Client: The target is the UPF0235 protein D8676_09925 from Alphaproteobacteria: MTACYRTRPDGLDLFVRLTPKSSVEAIDGLQETADGATHLAVRVRPVPEKGAANAALEKLLAKRLGLPKRAVSVVAGSTSRLKTVRLTGDAAELAEAVDAAIRLAEQGKGR

My starting antibody Fv is: VH: QVQLVESGGGVVQPGRSLRLSCAASGFTFSKYLMHWVRQAPGKGLEWVALILANLGKKYYSDSVKGRFTISRDNSKNTLYLQLKSLRPDDTAVYYCVGQGTSGSDRGIFHWGQGTLVTVSS VL: DIQMTQSPSSLSASIGDRVTITCRASRHFYSIFNWYQHKPGRAPKLLIYEATKLAAGVPSRFSGSGSGTDFTFTISSLQPEDFATYYCQQYFGGVLAFGGGTKVDIK

Predicted starting complex, target first:
């Protein structure tokens, strides 16, 4: 299973597939894209206009990962559903927080 | 080498509180994830809680969530567990466990000798 | 939630016997999977880490194999000091999960 993130010296780049205009906001677990890459599937409520969905994504991830807002930033794919979200901090601990979010989300998919 | 020494166990009545401590030495405490694990008499090992080293994010088993609080002081190389609203089924030996996250230490868990908590009237 | 099913819960064996213990995880997470020996009054002792790696100072008669959700621990030739309880353990995303243990008794 390929990780949905890459470590950096000062943090971690998280690969997200964002579904905007959802009735709920949730981290749904891992999803492979058509090219075989693995992404963290995330749903947010705002429509995908003028950064509203990106801002909701950053806010949701900061809350769920226990990070300050300034530590979470969309750095690539600002107009795409496939996004790179940069997390700033200790890379090993950021990976643990992301792994915990994956575990909790996959637990909700049944078995 | 690596040492983890728990203290603060004892006999307490149901509904009371207790605070466990774990003194760590022989490694860089601020780089380690820290757990509490317990074993009730005649039972297997049960994970209790985890605290991350620097982010301070905490994770609890469902059996203790809302009653126990894990904390750490990296300047004192000390891990804590505050046990509140104790029940007889919290009776166990409580182990301090350090988790290595990098290098040759990744995947390795270091255990203390444990401290006994007995909850009875 | 991660559940570990460890089998058997106990066994009786003679010195020199080959002992095999299995664990099944309820979910596959690519994570840490370890085996421990536990004797009364002592801390659990790490024997195998990352499913197959022998911990420092542990005799080569101990081994581990498996991946995904199915893991096996083997003692190739049981020694007098090996009578103990053995636990499998998985770690992923903030949770340690333990098997129910296997008590290995002298026959």
């Amino acid at each position: 299973m390929t990780a949905c993130y890459r470590t950096r010296p000062d943090g971690l780049d998280l690969f997200v597939r964002l579904t905007p205009k959802s009735s709920v906001e949730a981290i749904d677990g891992l999803q492979e894209t058509a090219d075989g890459a693995t992404h963290l599937a995330v749903r947010v409520r705002p429509v995908p206009e003028k950064g509203a969905a990106n801002a909701a994504l950053e806010k949701l991830l900061a809350k769920r990962l226990g990070l300050p807002k300034r530590a979470v930033s969309v750095v690539a794919g600002s107009t795409s559903r496939l996004k790179t979200v940069r997390l700033t901090g200790d890379a090993a601990e950021l990976a643990e927080a992301v792994d915990a979010a994956i575990r909790l989300a996959e637990q909700g998919k049944g078995r | 080498q690596v040492q983890l020494v728990e203290s603060g166990g004892g006999v307490v009545q149901p509904g009371r509180s207790l605070r466990l401590s774990c003194a760590a030495s022989g490694f860089t405490f601020s780089k380690y994830l820290m757990h509490w694990v317990r074993q009730a008499p005649g039972k297997g090992l049960e994970w209790v809680a985890l605290i991350l080293a620097n982010l301070g994010k905490k994770y609890y088993s469902d059996s203790v969530k809302g009653r126990f609080t894990i904390s750490r002081d990296n300047s004192k190389n000390t891990l804590y567990l505050q046990l509140k609203s104790l029940r007889p089924d919290d009776t166990a030996v409580y182990y301090c466990v350090g988790q290595g996250t990098s290098g040759s230490d990744r995947g390795i868990f270091h255990w203390g000798q444990g401290t006994l908590v007995t909850v009875s009237s | 939630d991660i559940q570990m099913t460890q089998s058997p819960s106990s066994l009786s064996a003679s010195i020199g016997d080959r002992v095999t213990i299995t664990c099944r995880a309820s979910r596959h997470f690519y994570s840490i999977f370890n085996w421990y020996q536990h004797k009364p009054g002592r801390a659990p002792k790490l024997l195998i880490y990352e499913a197959t790696k022998l911990a420092a100072g542990v005799p080569s008669r101990f081994s581990g194999s498996g991946s995904g959700t199915d893991f096996t621990f083997t003692i190739s030739s049981l020694q007098p000091e090996d009578f103990a309880t053995y636990y499998c353990q998985q770690y992923f995303g903030g949770v340690l999960a333990f098997g129910g243990g296997t008590k290995v008794d002298i026959k």

Where does it sit?

Consultant: Mainly on a helical stretch of the target from Ala92 to Gln107, and near Leu65 and Leu67. Antibody residues are marked VH or VL and numbered sequentially along each chain; unmarked residues are the target's. All structures and outcomes here are computed predictions, with no assay behind them.

Client: VL Tyr30, in CDR-L1, only grazes Met1. Should VL Y30H be avoided?

Consultant: No, it boosts predicted binding and becomes the best design so far. The histidine hydrogen-bonds to the Met1 backbone, which may explain the gain.

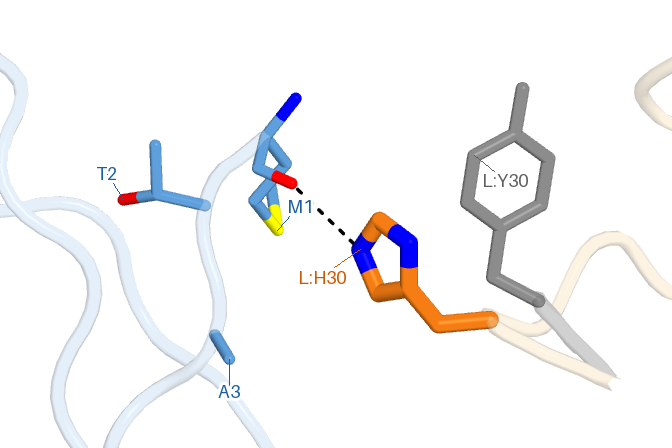
VL Y30H near Met1, Thr2 and Ala3, with the old side chain gray, the new one orange and target residues blue. The close-ups each come from a single predicted structure, whose polar contacts are dashed; the discussion ignores those that don't recur across predictions.

Client: In CDR-H2, VH Asn54 and VH Leu55 make backbone hydrogen bonds to Glu93, and the leucine rests against Leu67 and Glu93. I'm worried VH N54H+L55H might wreck binding. Should I be?

Consultant: Yes, binding is predicted to worsen, so we drop it. VH His54 keeps its bond and packs against Glu93, but VH His55 only brushes that residue. The rings may fit poorly, though neither can be blamed alone.

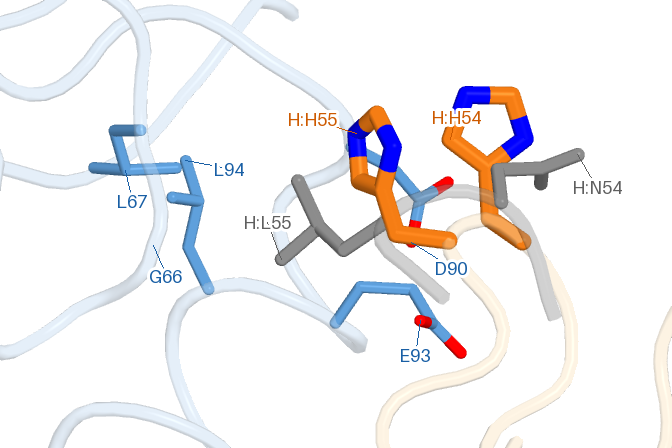
VH N54H+L55H near Leu67 and Glu93.

Client: VL Phe92, in CDR-L3, lies against Asp99 and Arg103. In the model, does VL F92K tighten or loosen the complex?

Consultant: It loosens it greatly, leaving no reliable pose. Lysine probably sacrifices a flat packing surface while bringing positive charge near Arg103.

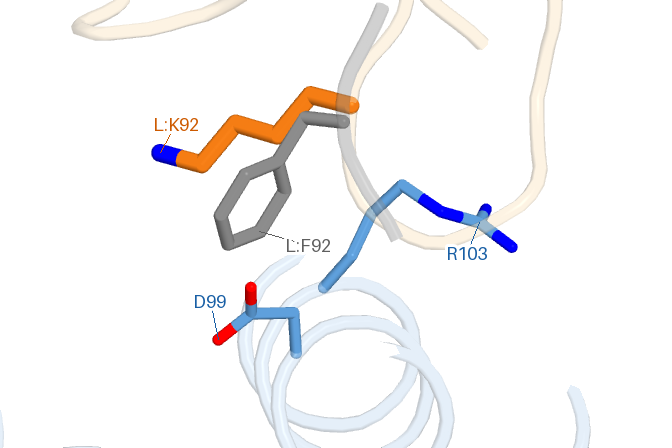
VL F92K beside Asp99 and Arg103.

Client: VH Leu52 skims Glu93 and Glu96, while VH Leu55 contacts Leu67 and Glu93. Should VH L52A+L55G be avoided?

Consultant: Not necessarily; it's predicted to be neutral, and isn't kept. Neither new residue holds a steady contact, CDR-H2 loses its backbone bonds to Glu93, and VH Tyr59 leaves Ala100. CDR-L1 gains packing on Met1 and Ile102, which may compensate.

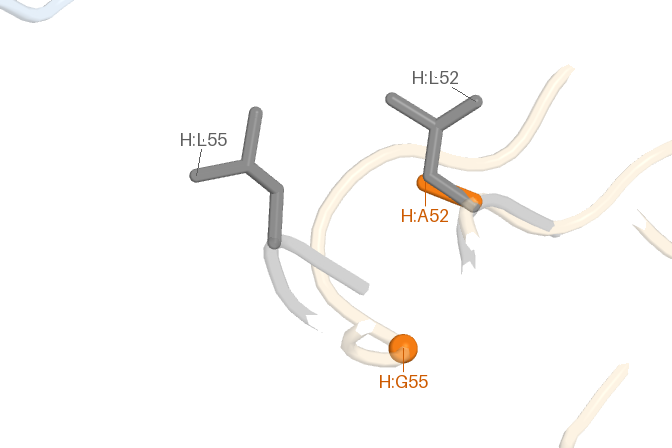
VH L52A+L55G, with the old binder laid onto the new pose and no target residue close enough to draw.

Client: VL Gly93 hydrogen-bonds to Arg103 through its backbone. Should I worry about VL G93D?

Consultant: Yes, predicted binding falls sharply, and the model cannot place the antibody with confidence. Aspartate might seem a partner for arginine, but there may be no room for a side chain.

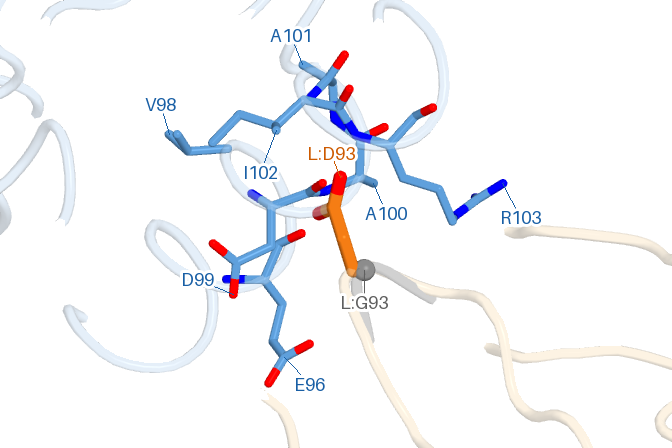
VL G93D laid onto the earlier design's pose, near Asp99, Ala100 and Arg103.

Client: VH Leu55 sits against Leu67 and Glu93, and VL Gly94 lightly touches Glu96 and Arg103. What does VH L55W + VL G94L do to the modelled complex?

Consultant: It loosens it severely, and no dependable pose emerges. Both edits add bulk, so either could crowd the interface.

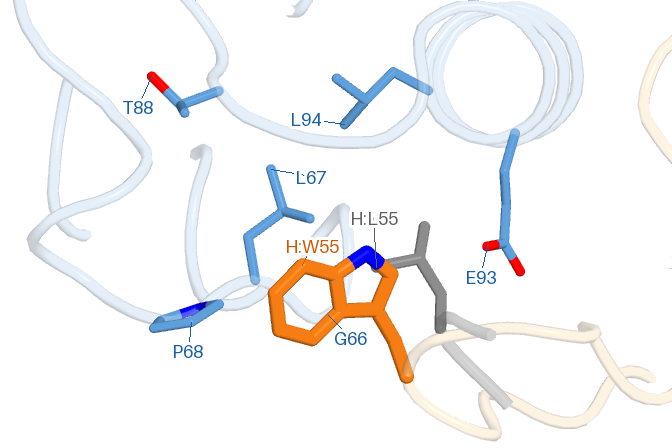
VH L55W near Leu67, Glu93 and Leu94.

Client: Back to VL Phe92 and its packing against Asp99 and Arg103. Should VL F92Y be avoided?

Consultant: Not necessarily; predicted binding is about the same, and phenylalanine stays. Tyrosine makes the same contacts, suggesting that the ring matters and the hydroxyl adds little.

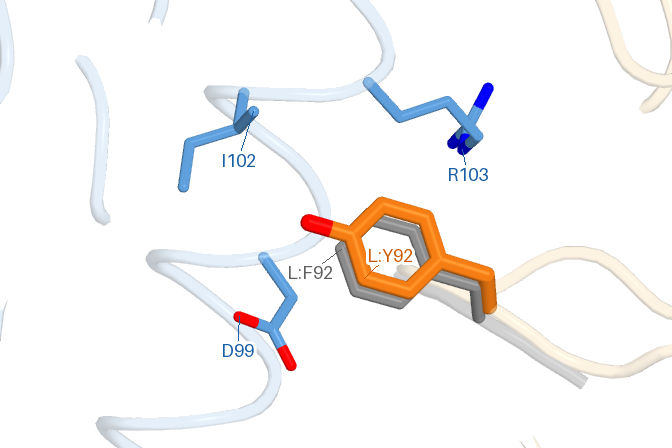
VL F92Y beside Asp99, Ile102 and Arg103.

Client: VL G93L replaces the glycine bonded to Arg103. Should I fear for binding?

Consultant: Yes, it's predicted to be far weaker, with no trustworthy pose. An uncharged residue fares like aspartate, so charge alone is unlikely to be the trouble.

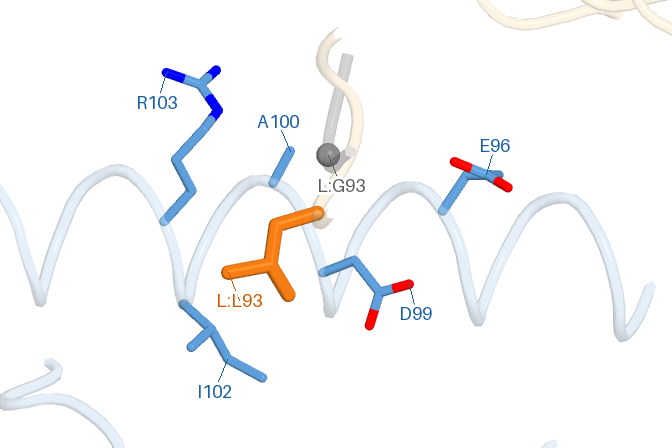
VL G93L near Asp99, Ala100 and Arg103.

Client: At that same glycine by Arg103, does VL G93M tighten or loosen the modelled complex?

Consultant: It loosens it greatly, again without a settled pose. Even a flexible side chain seems not to fit, or perhaps the loop needs a backbone shape that glycine adopts most easily.

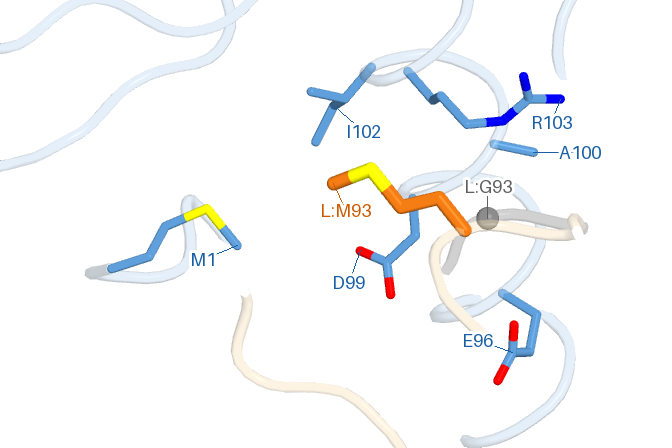
VL G93M near Asp99, Ile102 and Arg103.

Client: VH Ala53 makes a backbone hydrogen bond to Glu93, and VH Thr101, in CDR-H3, just reaches Ala92. Should VH A53P+T101I be avoided?

Consultant: No, it improves predicted binding and is now the best design so far. Proline trades that bond for packing on Glu93, and VH Asn54 gains another hydrogen bond to it. Isoleucine spreads over Ala92, Glu93 and Glu96, plausibly covering the glutamates' nonpolar stems. Either edit, or both, could be responsible.

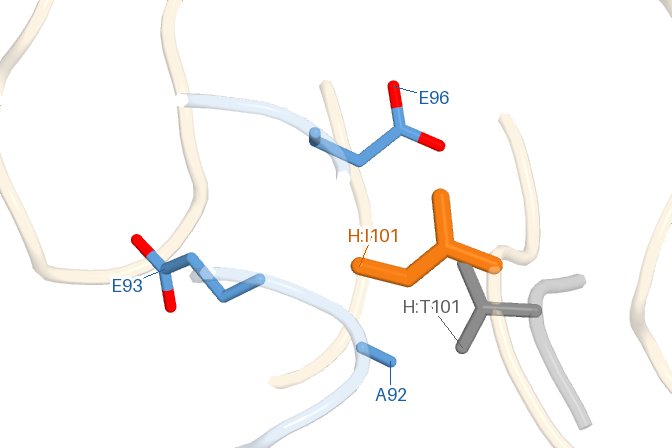
VH T101I beside Ala92, Glu93 and Glu96.

Client: VL Gly93 still bonds to Arg103, and VL Gly94 now grazes Ala100 and Arg103. Is VL G93L+G94E cause for worry?

Consultant: Yes, binding is predicted to be much worse, and the pose is uncertain. VL G93L was already damaging alone, so this says little about the glutamate.

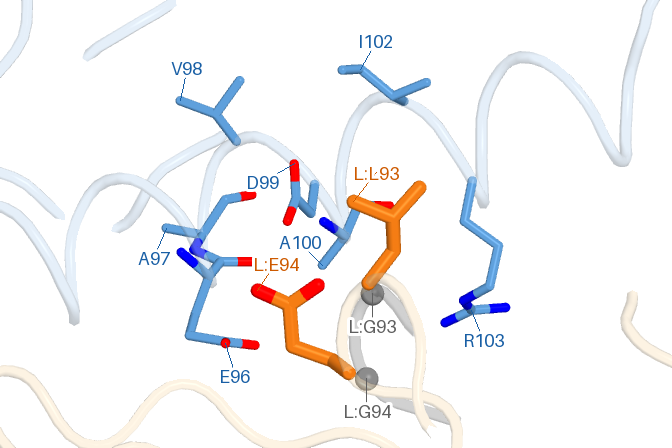
VL G93L+G94E laid onto the earlier design's pose, near Asp99, Ala100 and Arg103.

Client: With those same glycines facing Arg103, does VL G93K+G94T tighten or loosen things in the model?

Consultant: It loosens the complex drastically, leaving no credible pose. Losing VL Gly93 is probably enough to explain it.

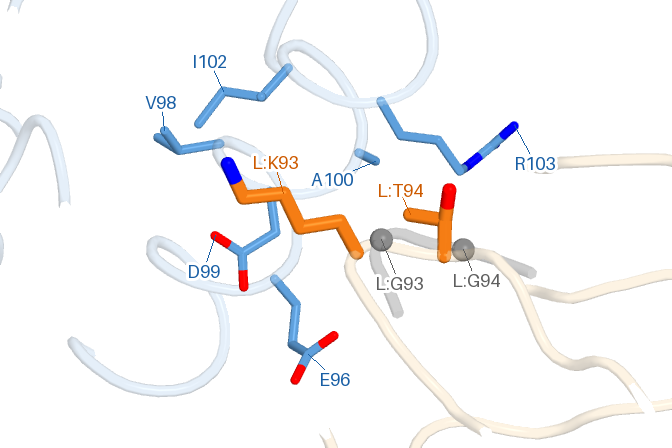
VL G93K+G94T laid onto the earlier design's pose, near Glu96, Ala100 and Arg103.

Client: VH Asn54 hydrogen-bonds to Glu93, and VH Ile101 covers Ala92, Glu93 and Glu96. Should VH N54R+I101H be avoided?

Consultant: Yes, predicted binding drops. Arginine keeps only the backbone bond, forming no salt bridge, and histidine packs only on Ala92. Either loss could matter, and VL His30 regaining its bond to Met1 doesn't make up the difference.

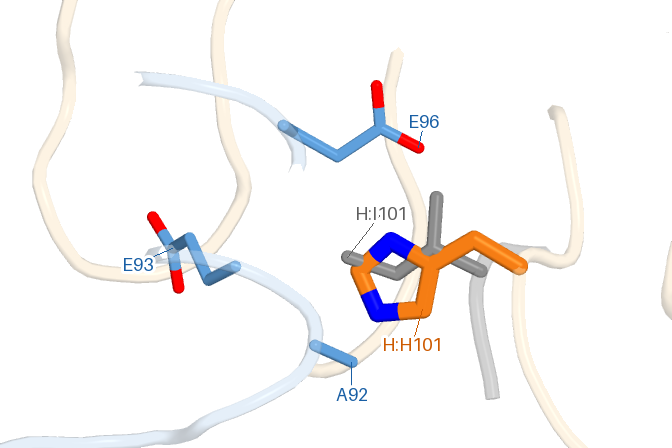
VH I101H beside Ala92, Glu93 and Glu96.

Client: VH Lys57, in CDR-H2, bonds to the Arg64 backbone and leans on Leu65 and Gly66. VL His30 has no steady contact in the best design so far. Should I worry about VH K57L + VL H30Y?

Consultant: No, the pair is predicted to enhance binding, and we carry it forward. Leucine settles against Leu65 and Ala97, a hydrophobic patch that probably suits it. The restored tyrosine has no steady contact either, so leucine is the likelier cause, though this round doesn't isolate it.

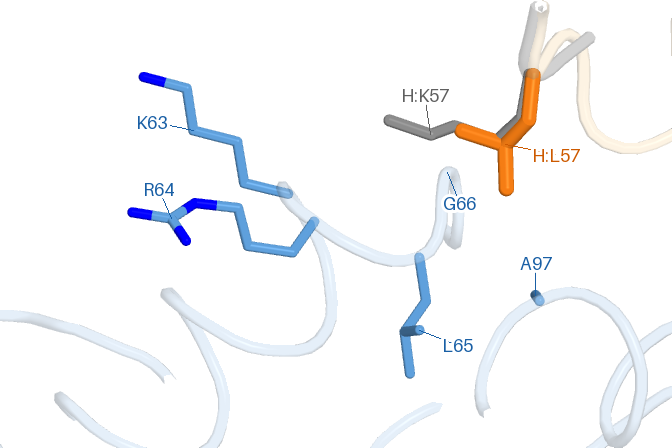
VH K57L near Arg64, Leu65, Gly66 and Ala97.

Client: VH Leu33, in CDR-H1, packs against Glu96, and VH Tyr59 against Ala100. Does VH L33R+Y59D tighten or loosen the modelled complex?

Consultant: It loosens it greatly, despite salt bridges from arginine to Glu96 and aspartate to Arg103. VH Leu52 loses Ala97, VH Leu57 loses Leu65 and VH Ile101 loses Glu93. The charge pairs apparently cannot repay that lost packing and the cost of shedding water.

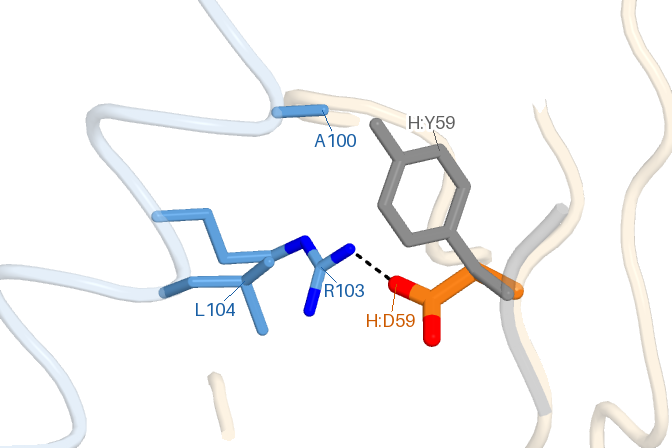
VH Y59D near Ala100, Arg103 and Leu104.

Client: VL Tyr30 has no stable contact, while VL Phe92 packs against Asp99, Ile102 and Arg103. Should VL Y30I+F92W be avoided?

Consultant: Not necessarily; it's neutral in the predictions and isn't kept. Isoleucine merely brushes Met1, and tryptophan keeps all of phenylalanine's partners, again suggesting that an aromatic ring suits this spot.

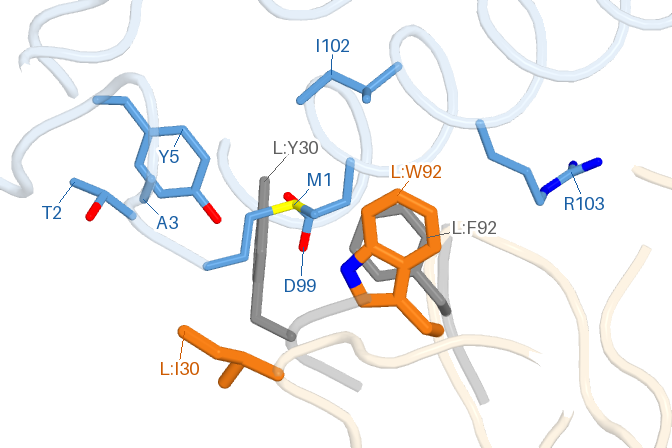
VL Y30I+F92W near Met1, Asp99, Ile102 and Arg103.

Client: Which design comes out best overall?

Consultant: The one with VH A53P+K57L+T101I, and VL back at its starting sequence. It is predicted to bind far better than the start, with a confidently modelled interface: VH: QVQLVESGGGVVQPGRSLRLSCAASGFTFSKYLMHWVRQAPGKGLEWVALILPNLGLKYYSDSVKGRFTISRDNSKNTLYLQLKSLRPDDTAVYYCVGQGISGSDRGIFHWGQGTLVTVSS VL: DIQMTQSPSSLSASIGDRVTITCRASRHFYSIFNWYQHKPGRAPKLLIYEATKLAAGVPSRFSGSGSGTDFTFTISSLQPEDFATYYCQQYFGGVLAFGGGTKVDIK

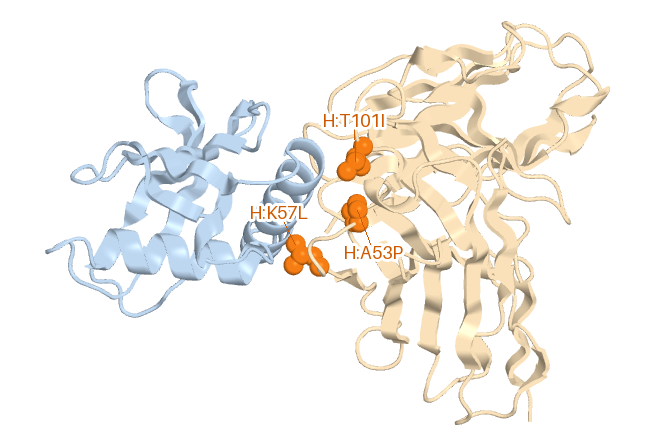
The final complex, with the target pale blue, the binder pale orange and side chains that differ from the start as orange spheres.

Client: So what does this target want from a binder?

Consultant: The predictions favor close packing along its helix, even over charged residues. Near Arg103 they favor glycine at VL 93 and an aromatic ring at VL 92, with VL Val95 packing alongside. VL Tyr91 hydrogen-bonds to Glu96 and VH Leu33 packs against it, while VH Tyr59 covers Ala100.

Around Ala92 and Glu93, they favor VH Pro53 and VH Ile101 together, with VH Asn54 supplying hydrogen bonds. Hydrophobic VH Leu57 suits Leu65 and Ala97. VL 30 looks flexible in what it accepts, and VH Leu52 and VH Leu55 can shrink together at little predicted cost.

They argue against side chains at VL 93, lysine at VL 92, and trading packing for salt bridges at VH 33 and VH 59. Bulky rings at VH 55 and replacements for VL Gly94 also look risky, though both appear only alongside other edits.